Student: The target is a bacterial ethanolamine utilization protein.

Target sequence: MKKIMLIGRTSCGKTTLTQKLMNEEVKYKKTQAVSYKSRIIDTPGEYVENKIYYKSLLVLSADAKIIILVQSAIDGATLFPPKFSTMFPKKEVIGLVTKIDLEGADIERSKRFLLEAGATEVFTIGLNDKKGLEAIKKRLVMNES

Starting binder: GEEARQARLERELRRLEREALRIFRRLERNPDDKEAKRELIKVLRRIIKVYEQLGSKKDERFVEFARRLADALIEQLQ

Here is the predicted structure of the unmutated complex.
């Protein structure tokens, strides 16, 4: 079973997403032998500039096959410099735009941030967004091999 | 005084951070270096204690991050 690693600001919804994936994992395991493990990494902008914690992403990613870069749609800035994905050369790096249902959300700006960071695919999710959650799960299961 | 104690703690923190960076370079060269992982866990635990002694609320997020990294290293060693 492959681990996934979530990277994003503390307030970008990683904890809620993790809970939803864990709940769906329990239901999904009753019908198929699929299991998810995730690690949440809070990487605010100030921590990206810190050499020790920037390099820690390599250590944390060691067992992960999929890296998910999480960007809140209501955040006008991004943590992720262009080509951020190159620090994970043997991993799949995908993007997730959260909070798409909130006032001030700018989905296209957020997708641009993630694509410029090197995400190969970008998903979206809002509050109580069953279809968005299912699309993410489907993508994560398809990489189970 | 308090200013002297805080300055001493901040100097120790920077020393620990430099040590962690040296260990990260070892891990970049050999990601499976178990001794480097064990050394890094020890350094991270010391960094956490120094932050706790400093007592700043800004340090709480850094402490949580350092704890998560140490836990991940422990898991990787199993």

Tutor: All the structures and binding effects we discuss are computed, and none is measured.

Student: What does D32Q do?

Tutor: Computed binding stays about level, so the starting design remains our template. The binder's Asp32 sits in a loop with no lasting target contact, and the mutant's placement is too uncertain to interpret.

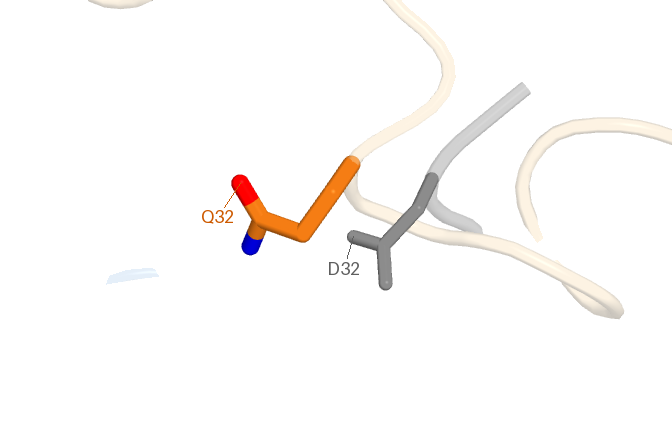
D32Q, with no target residue near enough to draw; close-ups show old side chains in gray, new ones in orange and target residues in blue. Throughout, dashed lines are the polar contacts of just the one model drawn; the text follows the consensus of the predictions, so the two can differ.

Student: And P31L, next door?

Tutor: Computed binding goes up, making this the template. Pro31 had no stable contact, whereas leucine rests against the target's Leu58 and Ala62, probably extending the hydrophobic interface.

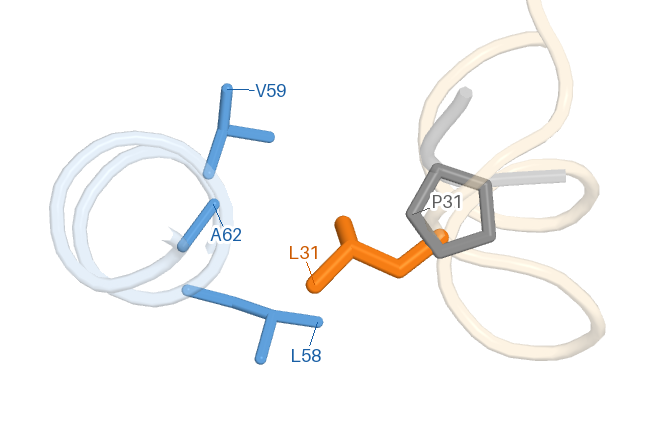
P31L beside target Leu58, Val59 and Ala62.

Student: How about R61K+A72W?

Tutor: It comes out far behind in the prediction. In binder helix 3, Arg61 grazed the target's Pro44 and Tyr47, and Ala72 its Arg39 and Leu60. The mutant has no reliable placement. Tryptophan may be too bulky here, but either change could be responsible.

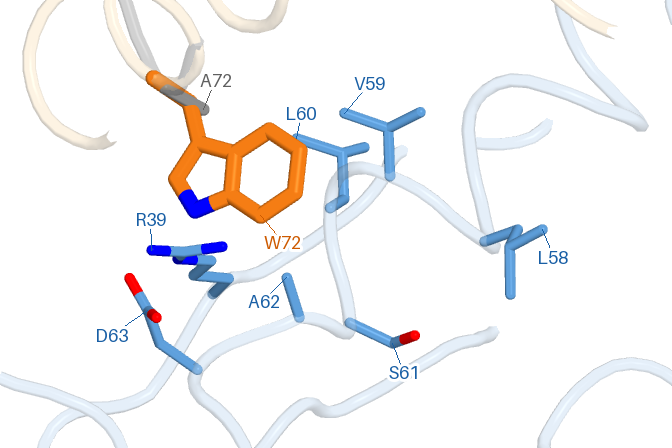
A72W overlaid on the earlier design's pose, near target Arg39, Val59 and Leu60.

Student: What happens with E28Y+R68W?

Tutor: Computed binding goes down. Glu28, in binder helix 1, formed a salt bridge with target Lys55 and touched Leu58, while the binder's Arg68 only brushed target Ile40. Tyrosine cannot supply that charge pairing, though an uncertain pose leaves the cause open.

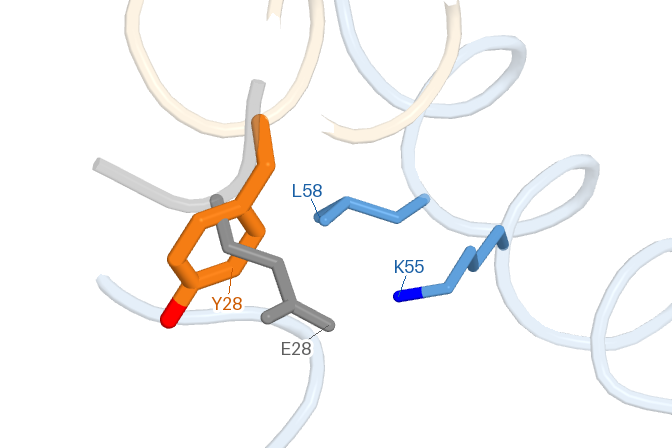
E28Y beside target Lys55 and Leu58.

Student: And L31P+D59Y?

Tutor: This falls behind in the prediction. Restoring proline gives up the packing on target Leu58 and Ala62, consistent with leucine's earlier benefit. The binder's loop residue Asp59 grazed target Tyr47, and its replacement finds no regular partner.

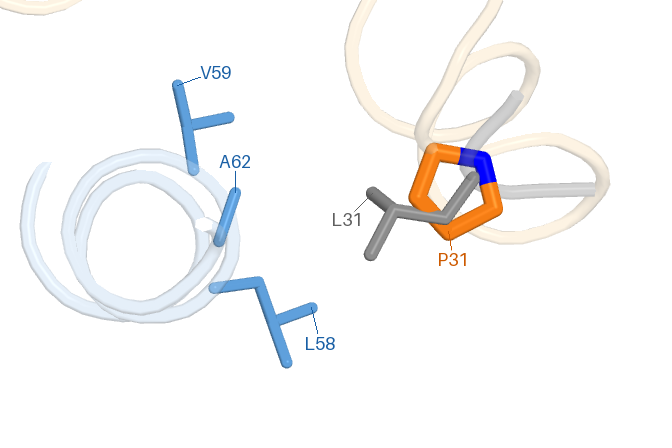
L31P near target Leu58, Val59 and Ala62.

Student: What about F24D?

Tutor: Computed binding drops sharply. Phe24, in binder helix 1, lay against the target's Ile52, Lys55, Ser56 and Val59. The mutant cannot be placed with confidence; burying a short, charged side chain on that partly greasy surface is probably costly.

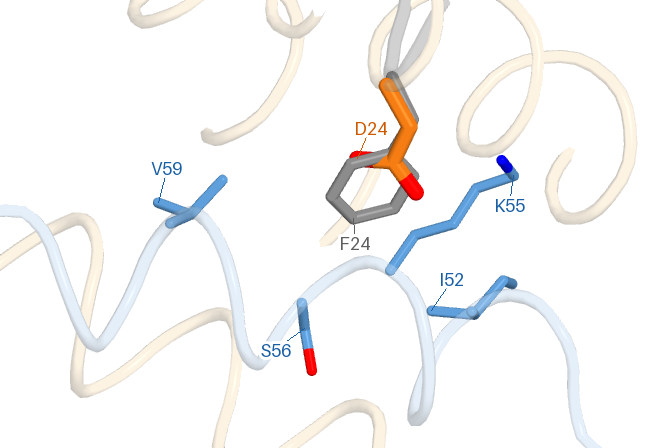
F24D overlaid on the earlier design's pose, with target Ile52, Lys55, Ser56 and Val59.

Student: How does F62W fare?

Tutor: It roughly ties in the prediction, so the template stays. Phe62, in binder helix 3, touched target Tyr47 and Ile52, with a backbone hydrogen bond to Tyr47. Tryptophan keeps only Ile52, suggesting that those Tyr47 contacts are dispensable.

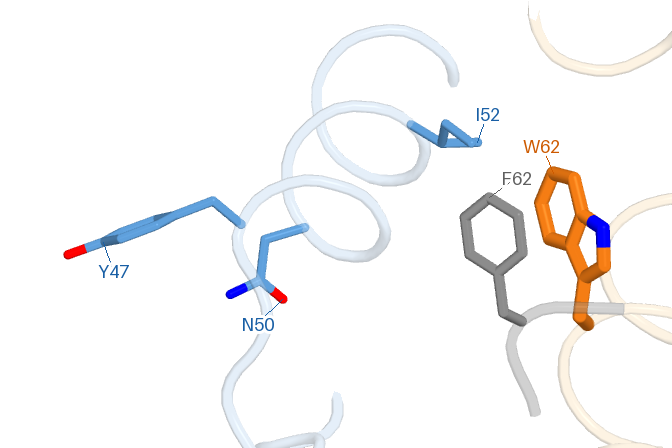
F62W near target Tyr47, Asn50 and Ile52.

Student: What of F24Q+E64R+F65L?

Tutor: It comes out ahead in the prediction and becomes the template. The pose shifts. Gln24 trades phenylalanine's packing for hydrogen bonds to target Ser56 and the backbone of Ile52 and Ser56. In binder helix 3, Arg64 forms a salt bridge with target Glu46, where glutamate had no partner. Phe65 covered the target's Ile41, Tyr53, Ser56 and Leu60; Leu65 instead meets Glu46, Tyr47, Asn50 and Tyr53, with a backbone hydrogen bond to Tyr47.

No single change can take the credit. Still, binder position 24 can evidently be polar here, perhaps because glutamine is neutral and reaches farther than aspartate.

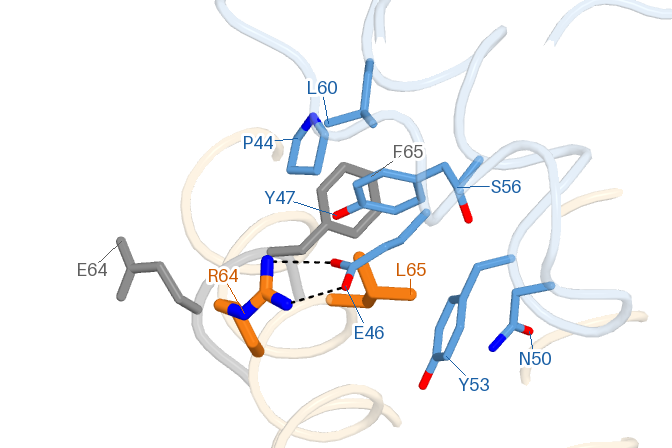
F65L and E64R among target Glu46, Tyr47, Asn50 and Tyr53.

Student: And E28S+R68E?

Tutor: Down goes computed binding. Ser28 loses the salt bridge to target Lys55 and only skims Leu58. Arg68 had been packing on target Pro44 and hydrogen-bonding to the backbone of Asp42; glutamate merely grazes Pro44 and Tyr47. Either loss could matter.

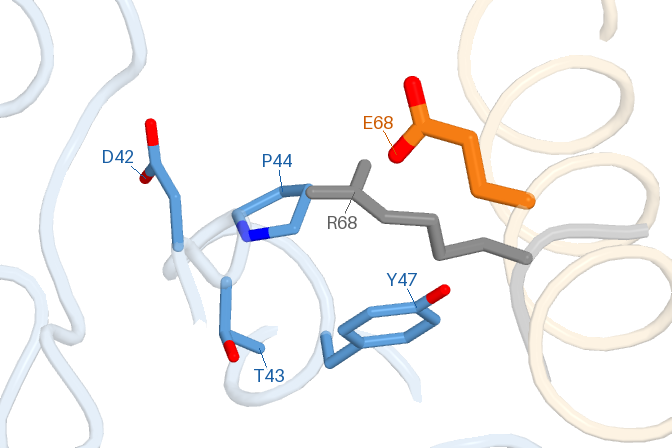
R68E near target Asp42, Pro44 and Tyr47.

Student: What does R64H+L69Y give?

Tutor: Computed binding goes up, and we have a new template. His64 drops the salt bridge to target Glu46, but the binder's Arg61 takes it over. Tyr69, in helix 3, keeps leucine's contacts with target Tyr47, Tyr53, Ser56 and Leu60, losing Val59. The binder's Ala72 and Gln76 now engage target Leu60. The gain may lie in these surrounding adjustments.

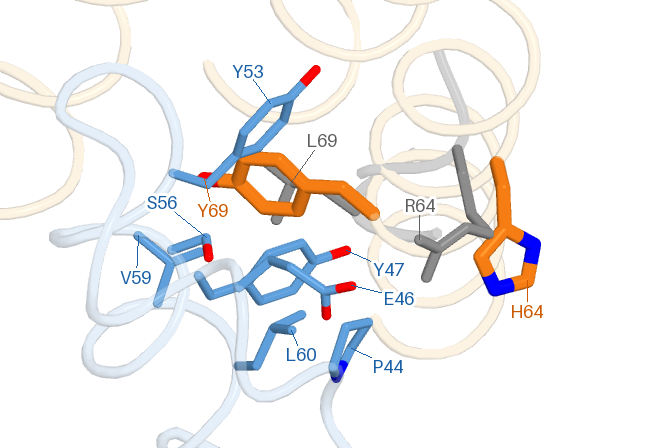
L69Y and R64H near target Glu46, Tyr53, Ser56 and Leu60.

Student: How about A20F+D32Q?

Tutor: The pair comes out ahead in the prediction, and both changes enter the template. Ala20, in binder helix 1, had no persistent contact, while phenylalanine reaches the target's hydrophobic Ile52 and Tyr53. Gln32 just brushes target Ala62. Since D32Q alone made little difference earlier, Phe20 is the likelier contributor.

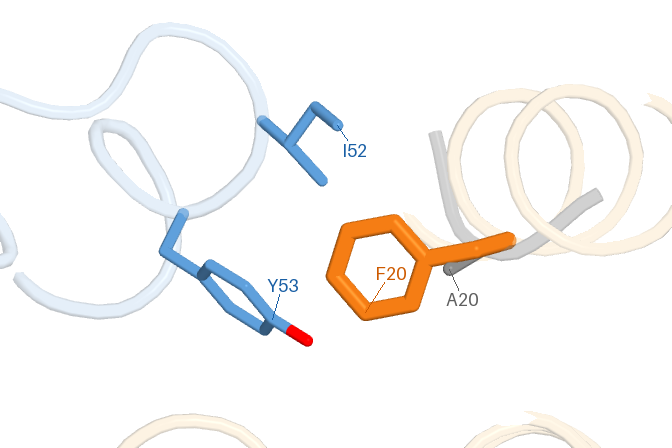
A20F beside target Ile52 and Tyr53.

Student: And L21I+R68L?

Tutor: That mutant comes out behind in the prediction. In binder helix 1, Ile21 loses leucine's light touch on target Ile52. Leu68 still meets target Pro44 but cannot make arginine's hydrogen bond to the Asp42 backbone. The salt bridge from binder Glu75 to target Lys3 also disappears.

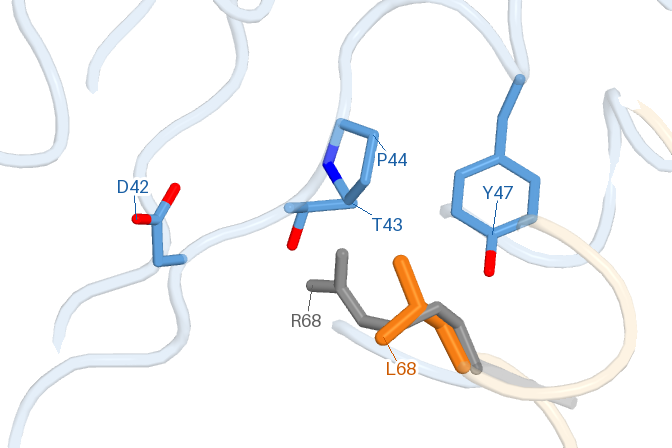
R68L near target Asp42, Pro44 and Tyr47.

Student: What happens with Y69L?

Tutor: Computed binding rises, so leucine returns to the template. It keeps the backbone hydrogen bond to target Tyr47 and the packing on Ser56 and Leu60, giving up Tyr53 and Val59. Meanwhile the binder's Gln24 regains its hydrogen bond to target Ser56 and settles against Val59. The smaller residue may let helix 1 seat better, and tyrosine may not have driven the earlier gain.

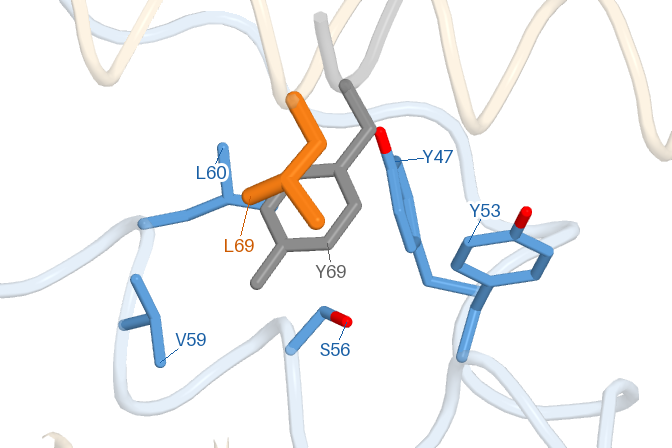
Y69L among target Tyr47, Tyr53, Ser56, Val59 and Leu60.

Student: What about F20I+Q32Y+R61F?

Tutor: Computed binding goes down. Ile20 retains target Ile52 and Tyr53, Phe61 touches target Glu46 as arginine did, and Tyr32 adds packing and a hydrogen bond at target Ala62. The binder's Gln24 and Leu65 lose some packing, but other contacts appear, so there is no clear explanation.

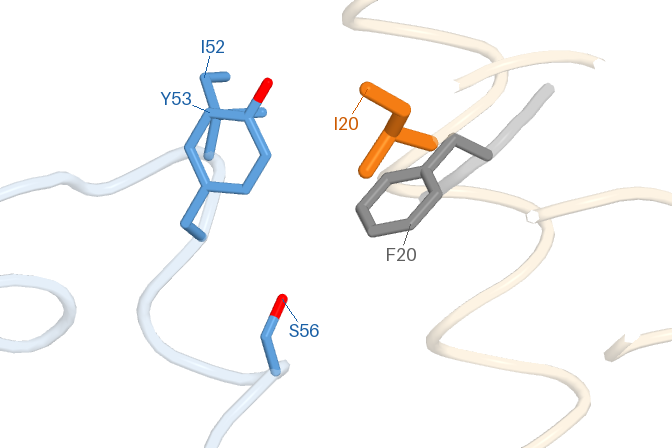
F20I near target Ile52, Tyr53 and Ser56.

Student: And S56D+F62K+H64R+R68F?

Tutor: This comes out ahead in the prediction and becomes the template. Phe68 exchanges arginine's hydrogen bond for broad packing on the target's Ile41, Thr43, Pro44, Tyr47 and Leu60, a largely nonpolar patch suited to a flat ring. Arg64 restores the salt bridge to target Glu46, where histidine touched Pro44. Lys62 meets target Tyr53, whereas phenylalanine met Asn50. Binder loop position 56 has no steady contact either way. Phe68 looks important, but its effect is not isolated.

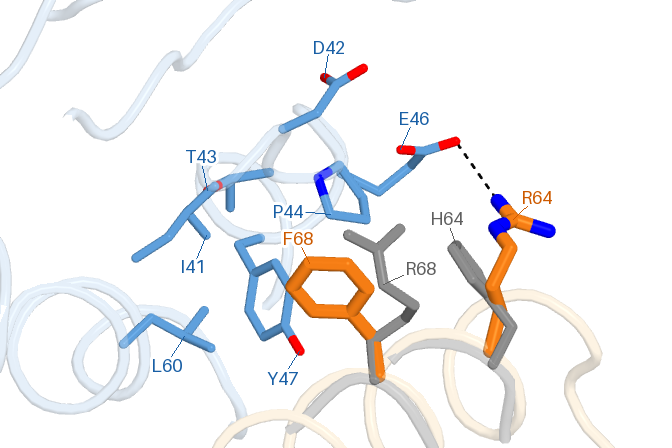
R68F and H64R near target Ile41, Pro44, Glu46, Tyr47 and Leu60.

Student: What does L65K do?

Tutor: Computed binding falls steeply. Lysine keeps leucine's contacts with target Glu46, Tyr47 and Tyr53 but loses Pro44 and Asn50, and the binder's Glu17 and Phe20 leave target Ile52. This enclosed site probably accommodates a charge poorly, even with Glu46 nearby.

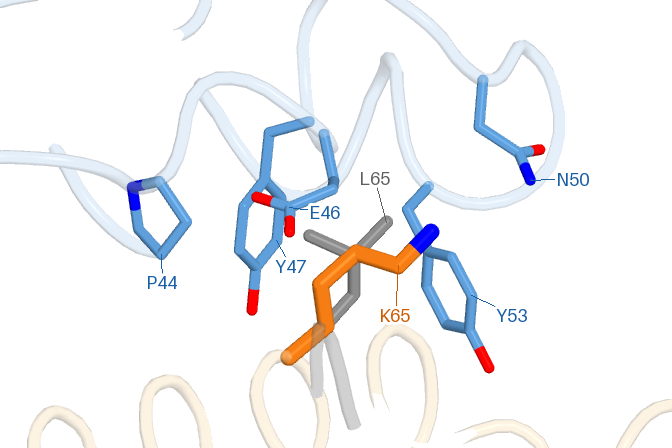
L65K among target Pro44, Glu46, Tyr47, Asn50 and Tyr53.

Student: And L21M+L44F?

Tutor: It lands far behind in the prediction. Met21 touches target Ile52 as leucine did. In binder helix 2, Leu44 grazed target Tyr53, and phenylalanine loses that touch. The binder's Glu17, Lys62 and Leu65 also lose contacts. Perhaps the changes disturb how the helices pack together, but the contacts do not account for so large a drop.

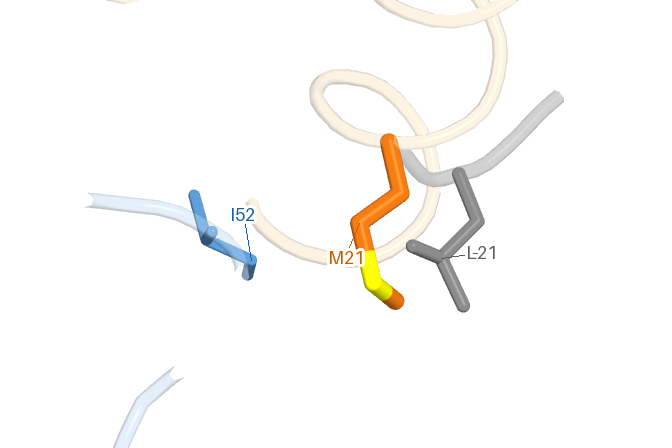
L21M beside target Ile52.

Student: Which design is best overall?

Tutor: The template made by S56D+F62K+H64R+R68F. It comes out far ahead of the start in the prediction, with a confidently modelled interface.

Final binder: GEEARQARLERELRRLEREFLRIQRRLERNLQDKEAKRELIKVLRRIIKVYEQLGDKKDERKVRLARFLADALIEQLQ

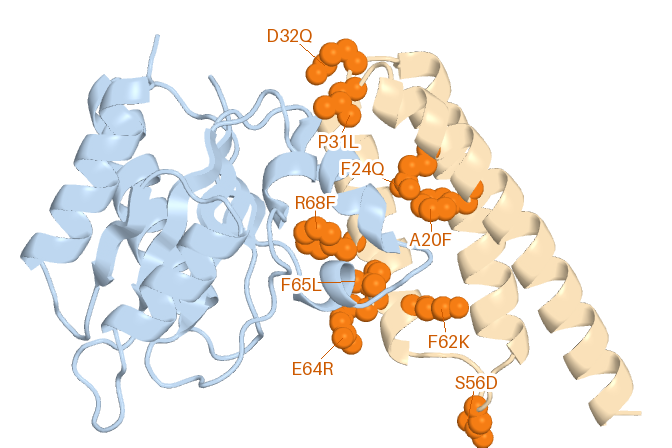
The final complex, with the target pale blue, the binder pale orange and side chains that differ from the start as orange spheres.

Student: So what does this target want from a binder?

Tutor: The predictions favor hydrophobic packing from binder helices 1 and 3, supported by a few polar contacts. On helix 3, Leu65 sits against target Tyr47 and Tyr53, Phe68 covers the patch around Ile41 and Pro44, and Leu69, preferred to tyrosine, meets Ser56 and Leu60. On helix 1, Phe20 and Leu21 cover target Ile52, while neutral Gln24 hydrogen-bonds to Ser56. Leu31 extends the interface to target Leu58 and Ala62.

At the edges, the best design pairs binder Arg64 with target Glu46 and binder Glu75 with target Lys3, and keeps binder Glu28 beside target Lys55.

The predictions most clearly disfavor aspartate at binder position 24, lysine at 65 and proline at 31. Replacing Leu21 or Glu28, adding bulk at 44 or 72, and putting tryptophan, glutamate or leucine at 68 also look unfavorable, though each appears only alongside another change.